# Fitting a nanobody to the helices of FlaF

On the flagellar protein FlaF from Magnetospirillum, this site mixes oily helical side chains with acidic and polar ones. A binder must shield the former from water without leaving the latter short of hydrogen-bond partners. Every structure here is computed rather than measured, as is every verdict on whether a mutation strengthens, weakens or preserves binding.

Target: MRQPASPYGAYERMQATGLKGRAGEAMAFVRAANALEAACRAPVSRAILDNALKRNQKLWTLVQIEVTAPDHPLPAPIRANLLDLSRFVDHQTIKALSSGRPDDARCLIEIDREIAAGLMA

Starting nanobody: DVQLVESGGGLVQAGGSLRLSCAASGFTVMIYNMYWGRQAPGKGREWVSGIRFGEGGTAYASSVKGRFTISRDNAKNTLYLQMNNLKPEDTALYYCAKKPLLFPGVIDYWGQGTQVTVSS

Predicted complex (target, then binder):
């Protein structure tokens, strides 16, 4: 029986190989953005919007874990910005979950797409 | 397309006030670090005031602290600079700018600017 690969090991290998590794992470942000955008199209289902918001929240929780790791390879200013951005995403997610309004979720789509674009550059 | 359009400049006497606006399109102002800069004739660009994304804090150059206030209206997607107790040395072309969200290699975007002229 094969031992499963560590999820942190896969992420670390991508970081160690530079921008190609970050391009592999970009699809998670693309998928999260697409799910949020679909959930914001009329007619809006509250359940579908809540699910897309919670999925995006889980992605950004992984970001928080990764950028606070003791030996994370990203430069300190970028790690600080990612952490601050993840805290904004948390607050905006709570606001959108509370209101059920697509207008409160739209900026999260833009954030995810900007991150994905930056990773693929 | 990203656009930043500044307005609200003009001629004002020393001690007066102006409110500059920066109307943004093509992006959501709330999620970016934004700032005002200025360029006096024959001089380099000077950072004036910045506002961090979200509920973020504000910061000011020492030359304007206490006189200028940066703010944002998320519903109008617009950045403001309230300038009080204006002095002749505040005469400059004022521009707003959007910083890149995260990764290096992306430069700031800025508008064409709005002229502020403070007479003695």
């Amino acid at each position: 029986m094969r031992q499963p690969a560590s999820p942190y090991g896969a992420y670390e290998r991508m970081q160690a190989t530079g921008l190609k590794g970050r391009a592999g992470e970009a699809m998670a942000f693309v998928r999260a953005a697409n799910a949020l955008e679909a959930a914001c199209r009329a007619p809006v289902s509250r359940a579908i919007l809540d699910n897309a918001l919670k999925r995006n929240q889980k992605l950004w929780t992984l970001v928080q874990i990764e950028v606070t790791a003791p030996d994370h390879p990203l430069p300190a200013p970028i790690r600080a910005n990612l952490l601050d951005l993840s805290r904004f995403v948390d607050h905006q997610t709570i606001k959108a979950l509370s209101s059920g309004r697509p207008d409160d979720a739209r900026c999260l789509i833009e954030i995810d797409r900007e991150i994905a674009a930056g990773l693929m550059a | 397309d990203v656009q930043l359009v500044e307005s609200g400049g003009g001629l004002v006497q020393a001690g007066g006030s102006l409110r500059l606006s920066c109307a943004a399109s093509g992006f959501t102002v709330m999620i970016y670090n934004m700032y005002w800069g200025r360029q006096a004739p024959g001089k380099g660009r000077e950072w004036v005031s910045g506002i961090r994304f979200g509920e973020g804090g504000t910061a000011y150059a020492s030359s304007v602290k206490g006189r200028f206030t940066i703010s944002r209206d998320n519903a109008k997607n617009t950045l403001y600079l309230q300038m009080n107790n204006l002095k002749p040395e505040d005469t400059a072309l004022y521009y707003c700018a959007k910083k890149p969200l995260l990764f290096p290699g992306v430069i700031d975007y800025w508008g064409q600017g709005t002229q502020v002229t403070v007479s003695s």

Numbering runs sequentially along each chain, not by an antibody scheme. Each trial mutates the reference, the best nanobody so far, and is compared with it.

## CDR1 and CDR2

Trial 1. Binder R52 forms a salt bridge with target D84. What does R52L do?

Result: Predicted binding is weaker, and the variant has no reliable pose. Leucine cannot pair with a carboxylate, so losing the bridge is the likely cost.

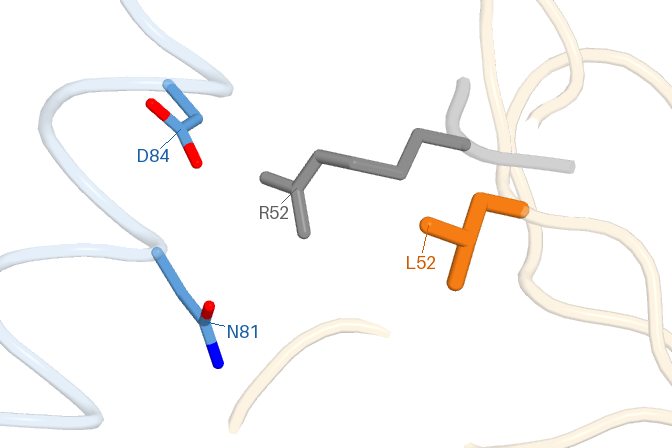
R52L near target N81 and D84, with the old side chain gray, the new one orange and target residues blue. Here and below, any dashes link polar atoms that lie close in one sampled model; only those that persist from model to model count as bonds in the text.

Trial 2. Binder M30 rests against target F88. How does M30F fare?

Result: The variant is less likely to bind, by the model, and its contacts are uncertain. A rigid ring may fit this spot less readily than flexible methionine.

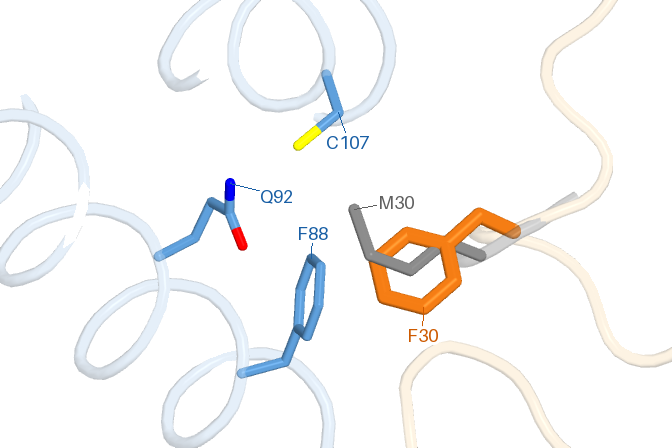
M30F beside target F88, Q92 and C107.

Trial 3. Binder T28 hydrogen-bonds to target E110 through both backbone and side chain. What follows from T28A?

Result: A predicted loss, without a dependable placement. Alanine lacks the hydroxyl, which probably helps hold the target's carboxylate.

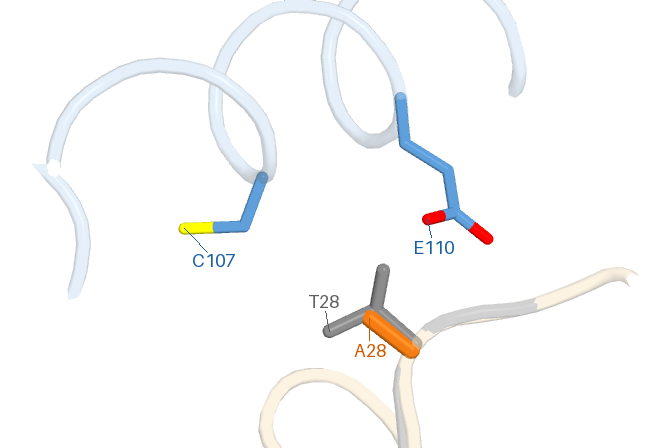
T28A, laid onto the reference pose, with target C107 and E110.

Trial 4. Binder F27 only grazes target E110. Does F27K matter?

Result: The modelled interface deteriorates, and no pose is trustworthy. So slight a contact explains little; the ring may instead support the shape of CDR1.

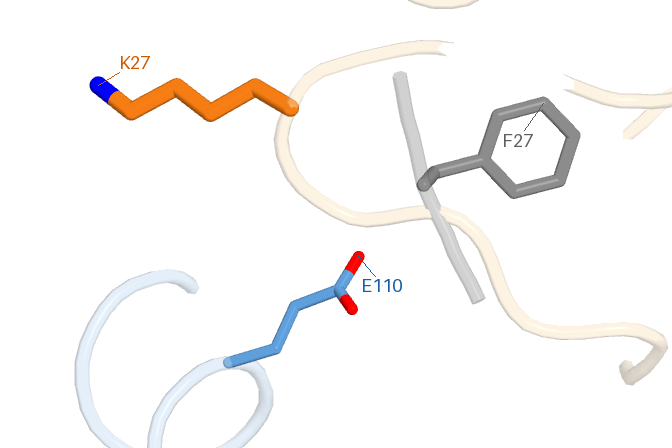
F27K, laid onto the reference pose, with target E110.

Trial 5. Binder I31 nestles among target F88, C107, E110 and I111. What is the effect of I31K?

Result: Predicted binding weakens, leaving the pose unresolved. Although an acid is nearby, burying a charge in this largely nonpolar patch is probably costly.

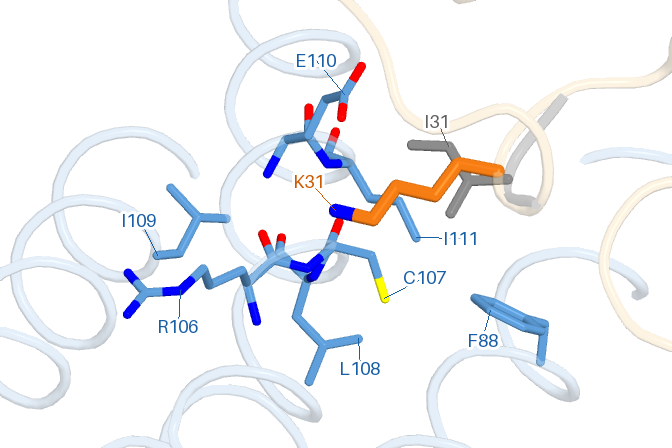
I31K, laid onto the reference pose, amid target F88, C107, E110 and I111.

Trial 6. Binder R52 pairs with target D84, while binder E55 has no lasting target contact. How does R52T/E55D compare?

Result: A predicted loss, with no clear binding geometry. Removal of the salt bridge would fit trial 1, though E55D may contribute. The starting design remains the reference.

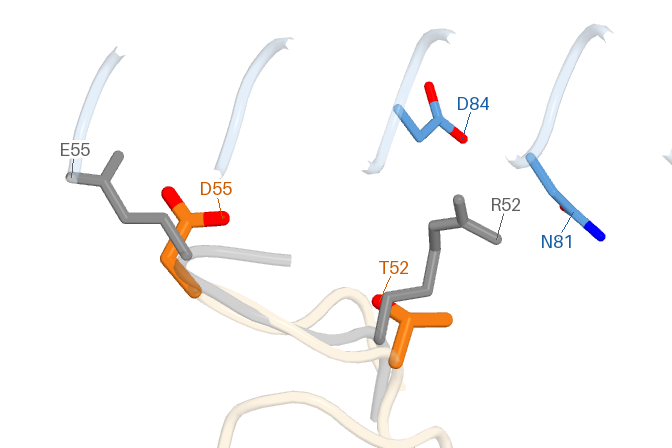
R52T/E55D with target N81 and D84.

## CDR3 and neighbouring CDR1 positions

Trial 7. Binder P100, in CDR3, makes no consistent contact with FlaF. What happens with P100H?

Result: Predicted binding is stronger, and this variant becomes the reference. H100 also lacks a steady partner, but the pose shifts. The binder's L102 backbone gains a hydrogen bond to target N81, while binder F103 and P104 meet target I78 and P77, respectively. Removing proline's constraint may let the loop settle differently.

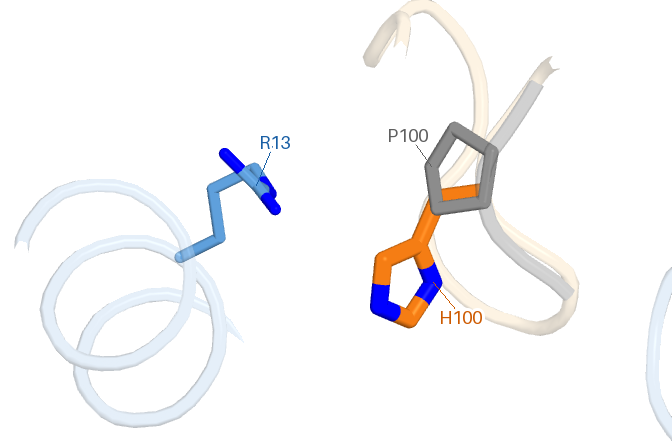
P100H near target R13, with the old binder laid onto the new pose.

Trial 8. Binder Y32 hydrogen-bonds to target E110, and binder P104 lies against target P77. What does Y32H/P104L do?

Result: A large predicted loss, and the variant cannot be placed reliably. Histidine may not reach the acid, and leucine may disturb the loop's turn, but their effects cannot be separated.

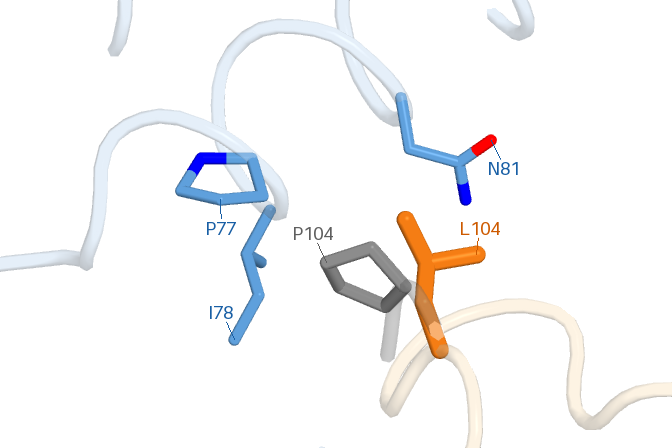
P104L beside target P77, I78 and N81.

Trial 9. Binder H100 has no regular partner, binder L101 touches target L85, I111, E114 and I115, and binder F103 touches target L19 and I78. How does H100N/L101I/F103Y fare?

Result: The modelled interface improves, and all three mutations carry forward. In a shifted pose, N100 remains unengaged, while I101 keeps the same neighbours and adds a backbone hydrogen bond to target N81. Y103 contacts target I78 and G118, hydrogen-bonding to the latter's backbone, and binder W110 leaves target M1. The added hydrogen bonds may help, though no single mutation can be credited.

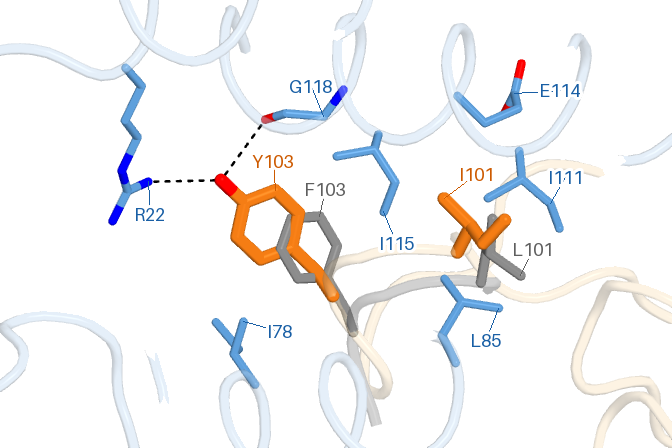
L101I/F103Y with target I78, L85, I111, E114, I115 and G118.

Trial 10. Binder K99 has no persistent contact with the target. What comes of reversing its charge with K99E?

Result: The variant is more likely to bind, by the model, and becomes the reference. E99 finds no stable partner either. As the pose moves, binder L102 trades target I78 for L19, and binder W110 meets target Y8. These contacts do not clearly explain the gain, which may be indirect.

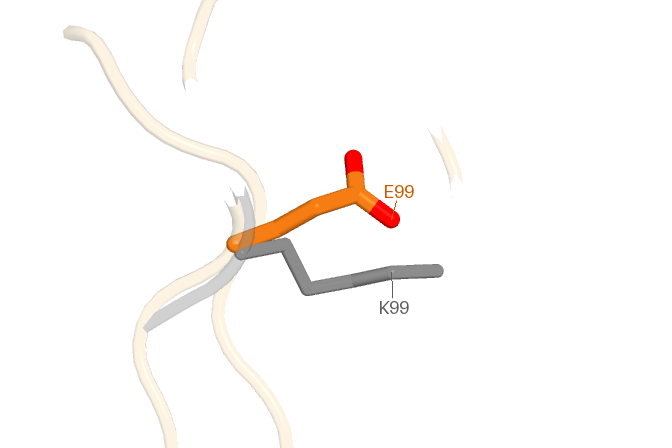
K99E, with the old binder laid onto the new pose and no target residue close enough to draw.

Trial 11. Binder F27 brushes target E110, while binder I101 sits against target L85, I111, E114 and I115 and bonds to N81. What does F27L/I101T change?

Result: Predicted binding is weaker. L27 still skims the acid. T101 keeps the backbone bond and hydrogen-bonds to target E114, but loses the three hydrophobic neighbours. Binder K98 gains a salt bridge to target E114, and binder W110 leaves target Y8. The polar gains seem not to repay the lost packing, although F27L may share the blame.

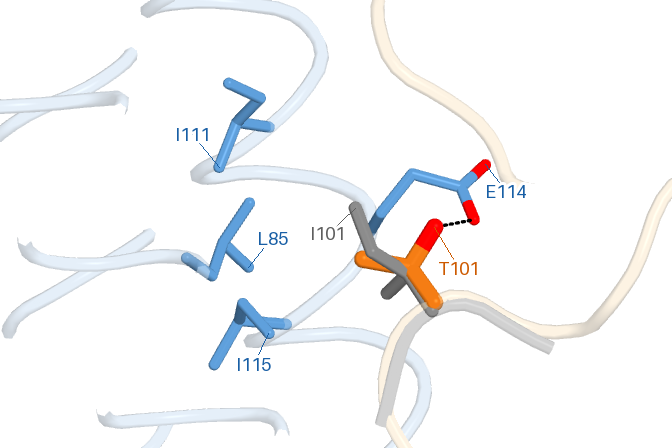
I101T among target L85, I111, E114 and I115.

Trial 12. Binder Y103 touches target A16, L19, I78 and G118, bonding to the G118 backbone; binder V106 and I107 have no settled contacts. How does Y103N/V106L/I107T compare?

Result: Predicted binding is about the same, so the reference stays. In a shifted pose, N103 retains only target I78, L106 remains unengaged, T107 reaches target P4, and binder W110 loses target Y8. Either tyrosine's contacts are dispensable or the other mutations compensate.

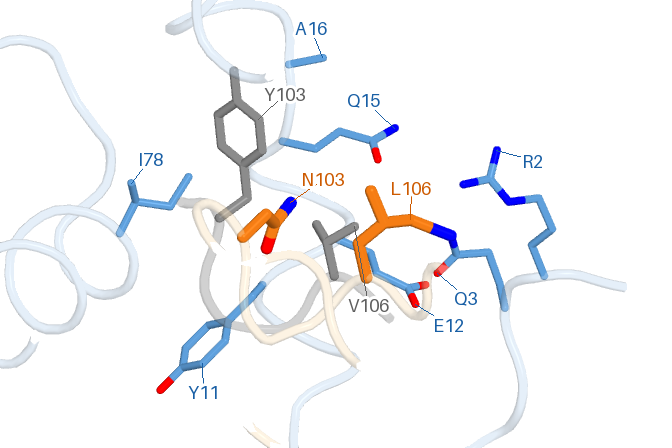
Y103N/V106L with target residues including Y11, Q15, A16 and I78.

## The CDR3 tip and CDR2

Trial 13. Binder I101 contacts target N81, L85, I111, E114 and I115, while binder L102 lies against target L19, L82, I115, G118 and L119. What follows from I101L/L102F?

Result: A predicted gain, and both mutations enter the reference. The pose shifts, and L101 keeps its partners except target I115. F102 covers target I78, L82, I115, G118 and L119, while binder W110 parts from target Y8. The larger ring plausibly fills this hydrophobic patch better, though its effect is not isolated.

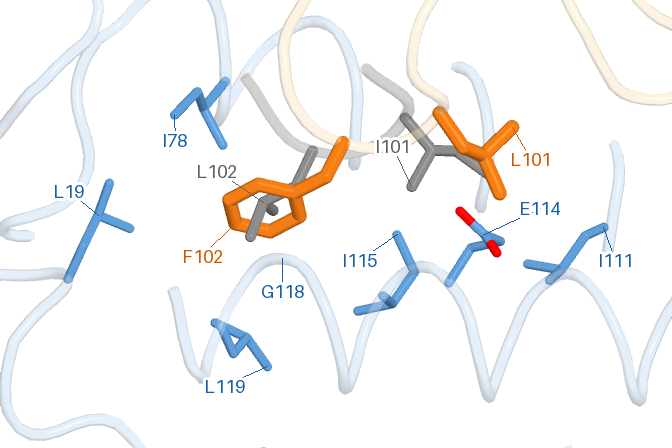
I101L/L102F with target L19, I78, I111, E114, I115, G118 and L119.

Trial 14. Binder G57 has no sustained contact, F102 occupies that hydrophobic patch, and Y103 touches target Y11 and I78 and bonds to the G118 backbone. What does G57S/F102K/Y103F do?

Result: The modelled interface deteriorates sharply. In an altered pose, S57 stays unengaged and F103 keeps only target I78. K102 meets target L19, I115 and G118, and forms a salt bridge to E114 and a hydrogen bond to its backbone. Binder L101 regains target I115, and binder D108 no longer crowds target E114 with like charge. Replacing a ring with a charge among oily residues probably outweighs these benefits, though the other mutations may contribute.

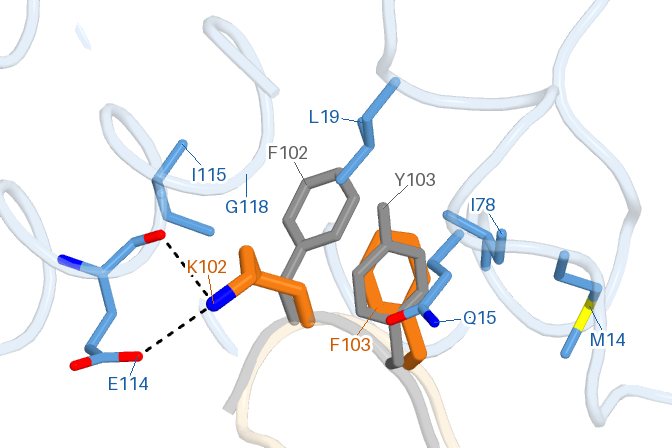
F102K/Y103F with target L19, I78, E114, I115 and G118.

Trial 15. Binder R52 bridges to target D84, and binder F102 covers target I78, L82, I115, G118 and L119. How does R52T/F102L fare?

Result: The variant is less likely to bind, by the model. T52 touches target Q3 and P4 instead of D84. L102 keeps the ring's neighbours and adds a backbone hydrogen bond to target N81, while binder L101 and Y103 gain packing with target I115 and G118, respectively. The missing salt bridge is a likely cause, but the smaller side chain at 102 may also matter.

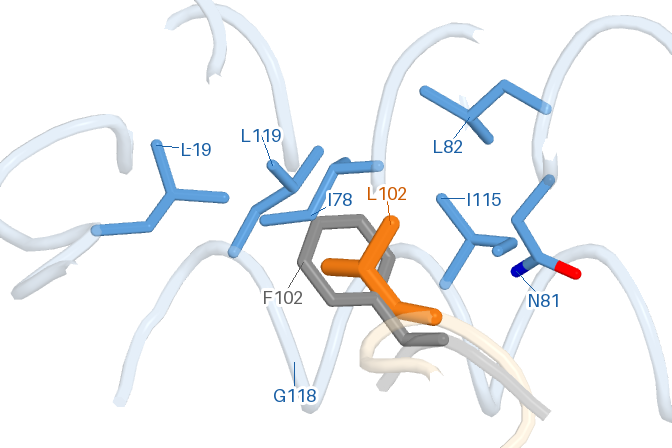
F102L with target L19, I78, N81, L82, I115, G118 and L119.

## The whole interface

The best design comes from trial 13. It carries K99E/P100N/L102F/F103Y, and its predicted binding is far stronger than the start's, with a confidently modelled interface.

Final nanobody: DVQLVESGGGLVQAGGSLRLSCAASGFTVMIYNMYWGRQAPGKGREWVSGIRFGEGGTAYASSVKGRFTISRDNAKNTLYLQMNNLKPEDTALYYCAKENLFYPGVIDYWGQGTQVTVSS

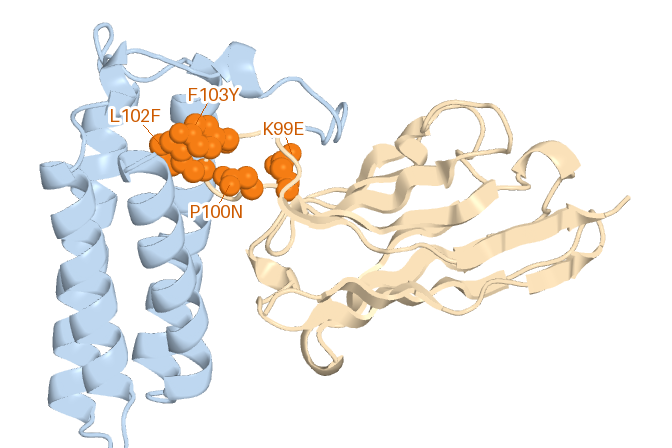
The final complex, with FlaF pale blue, the nanobody pale orange and side chains that differ from the start as orange spheres.

The predictions favor a hydrophobic CDR3 tip: leucine or isoleucine at binder 101 against target L85 and I111, and a large nonpolar residue at binder 102 against target L82, I115 and L119. Nearby, they prefer glutamate to lysine at binder 99, and histidine or asparagine to proline at 100, although asparagine is never tested alone. Tyrosine at binder 103 can bond to the target backbone but appears replaceable.

Around this core, they favor keeping binder F27, flexible M30 and nonpolar I31, the hydroxyls of binder T28 and Y32 facing target E110, and binder R52 opposite target D84. They disfavor stripping those acids of their partners, or putting polar or charged side chains at binder 31, 101 or 102, even where new hydrogen bonds or salt bridges form.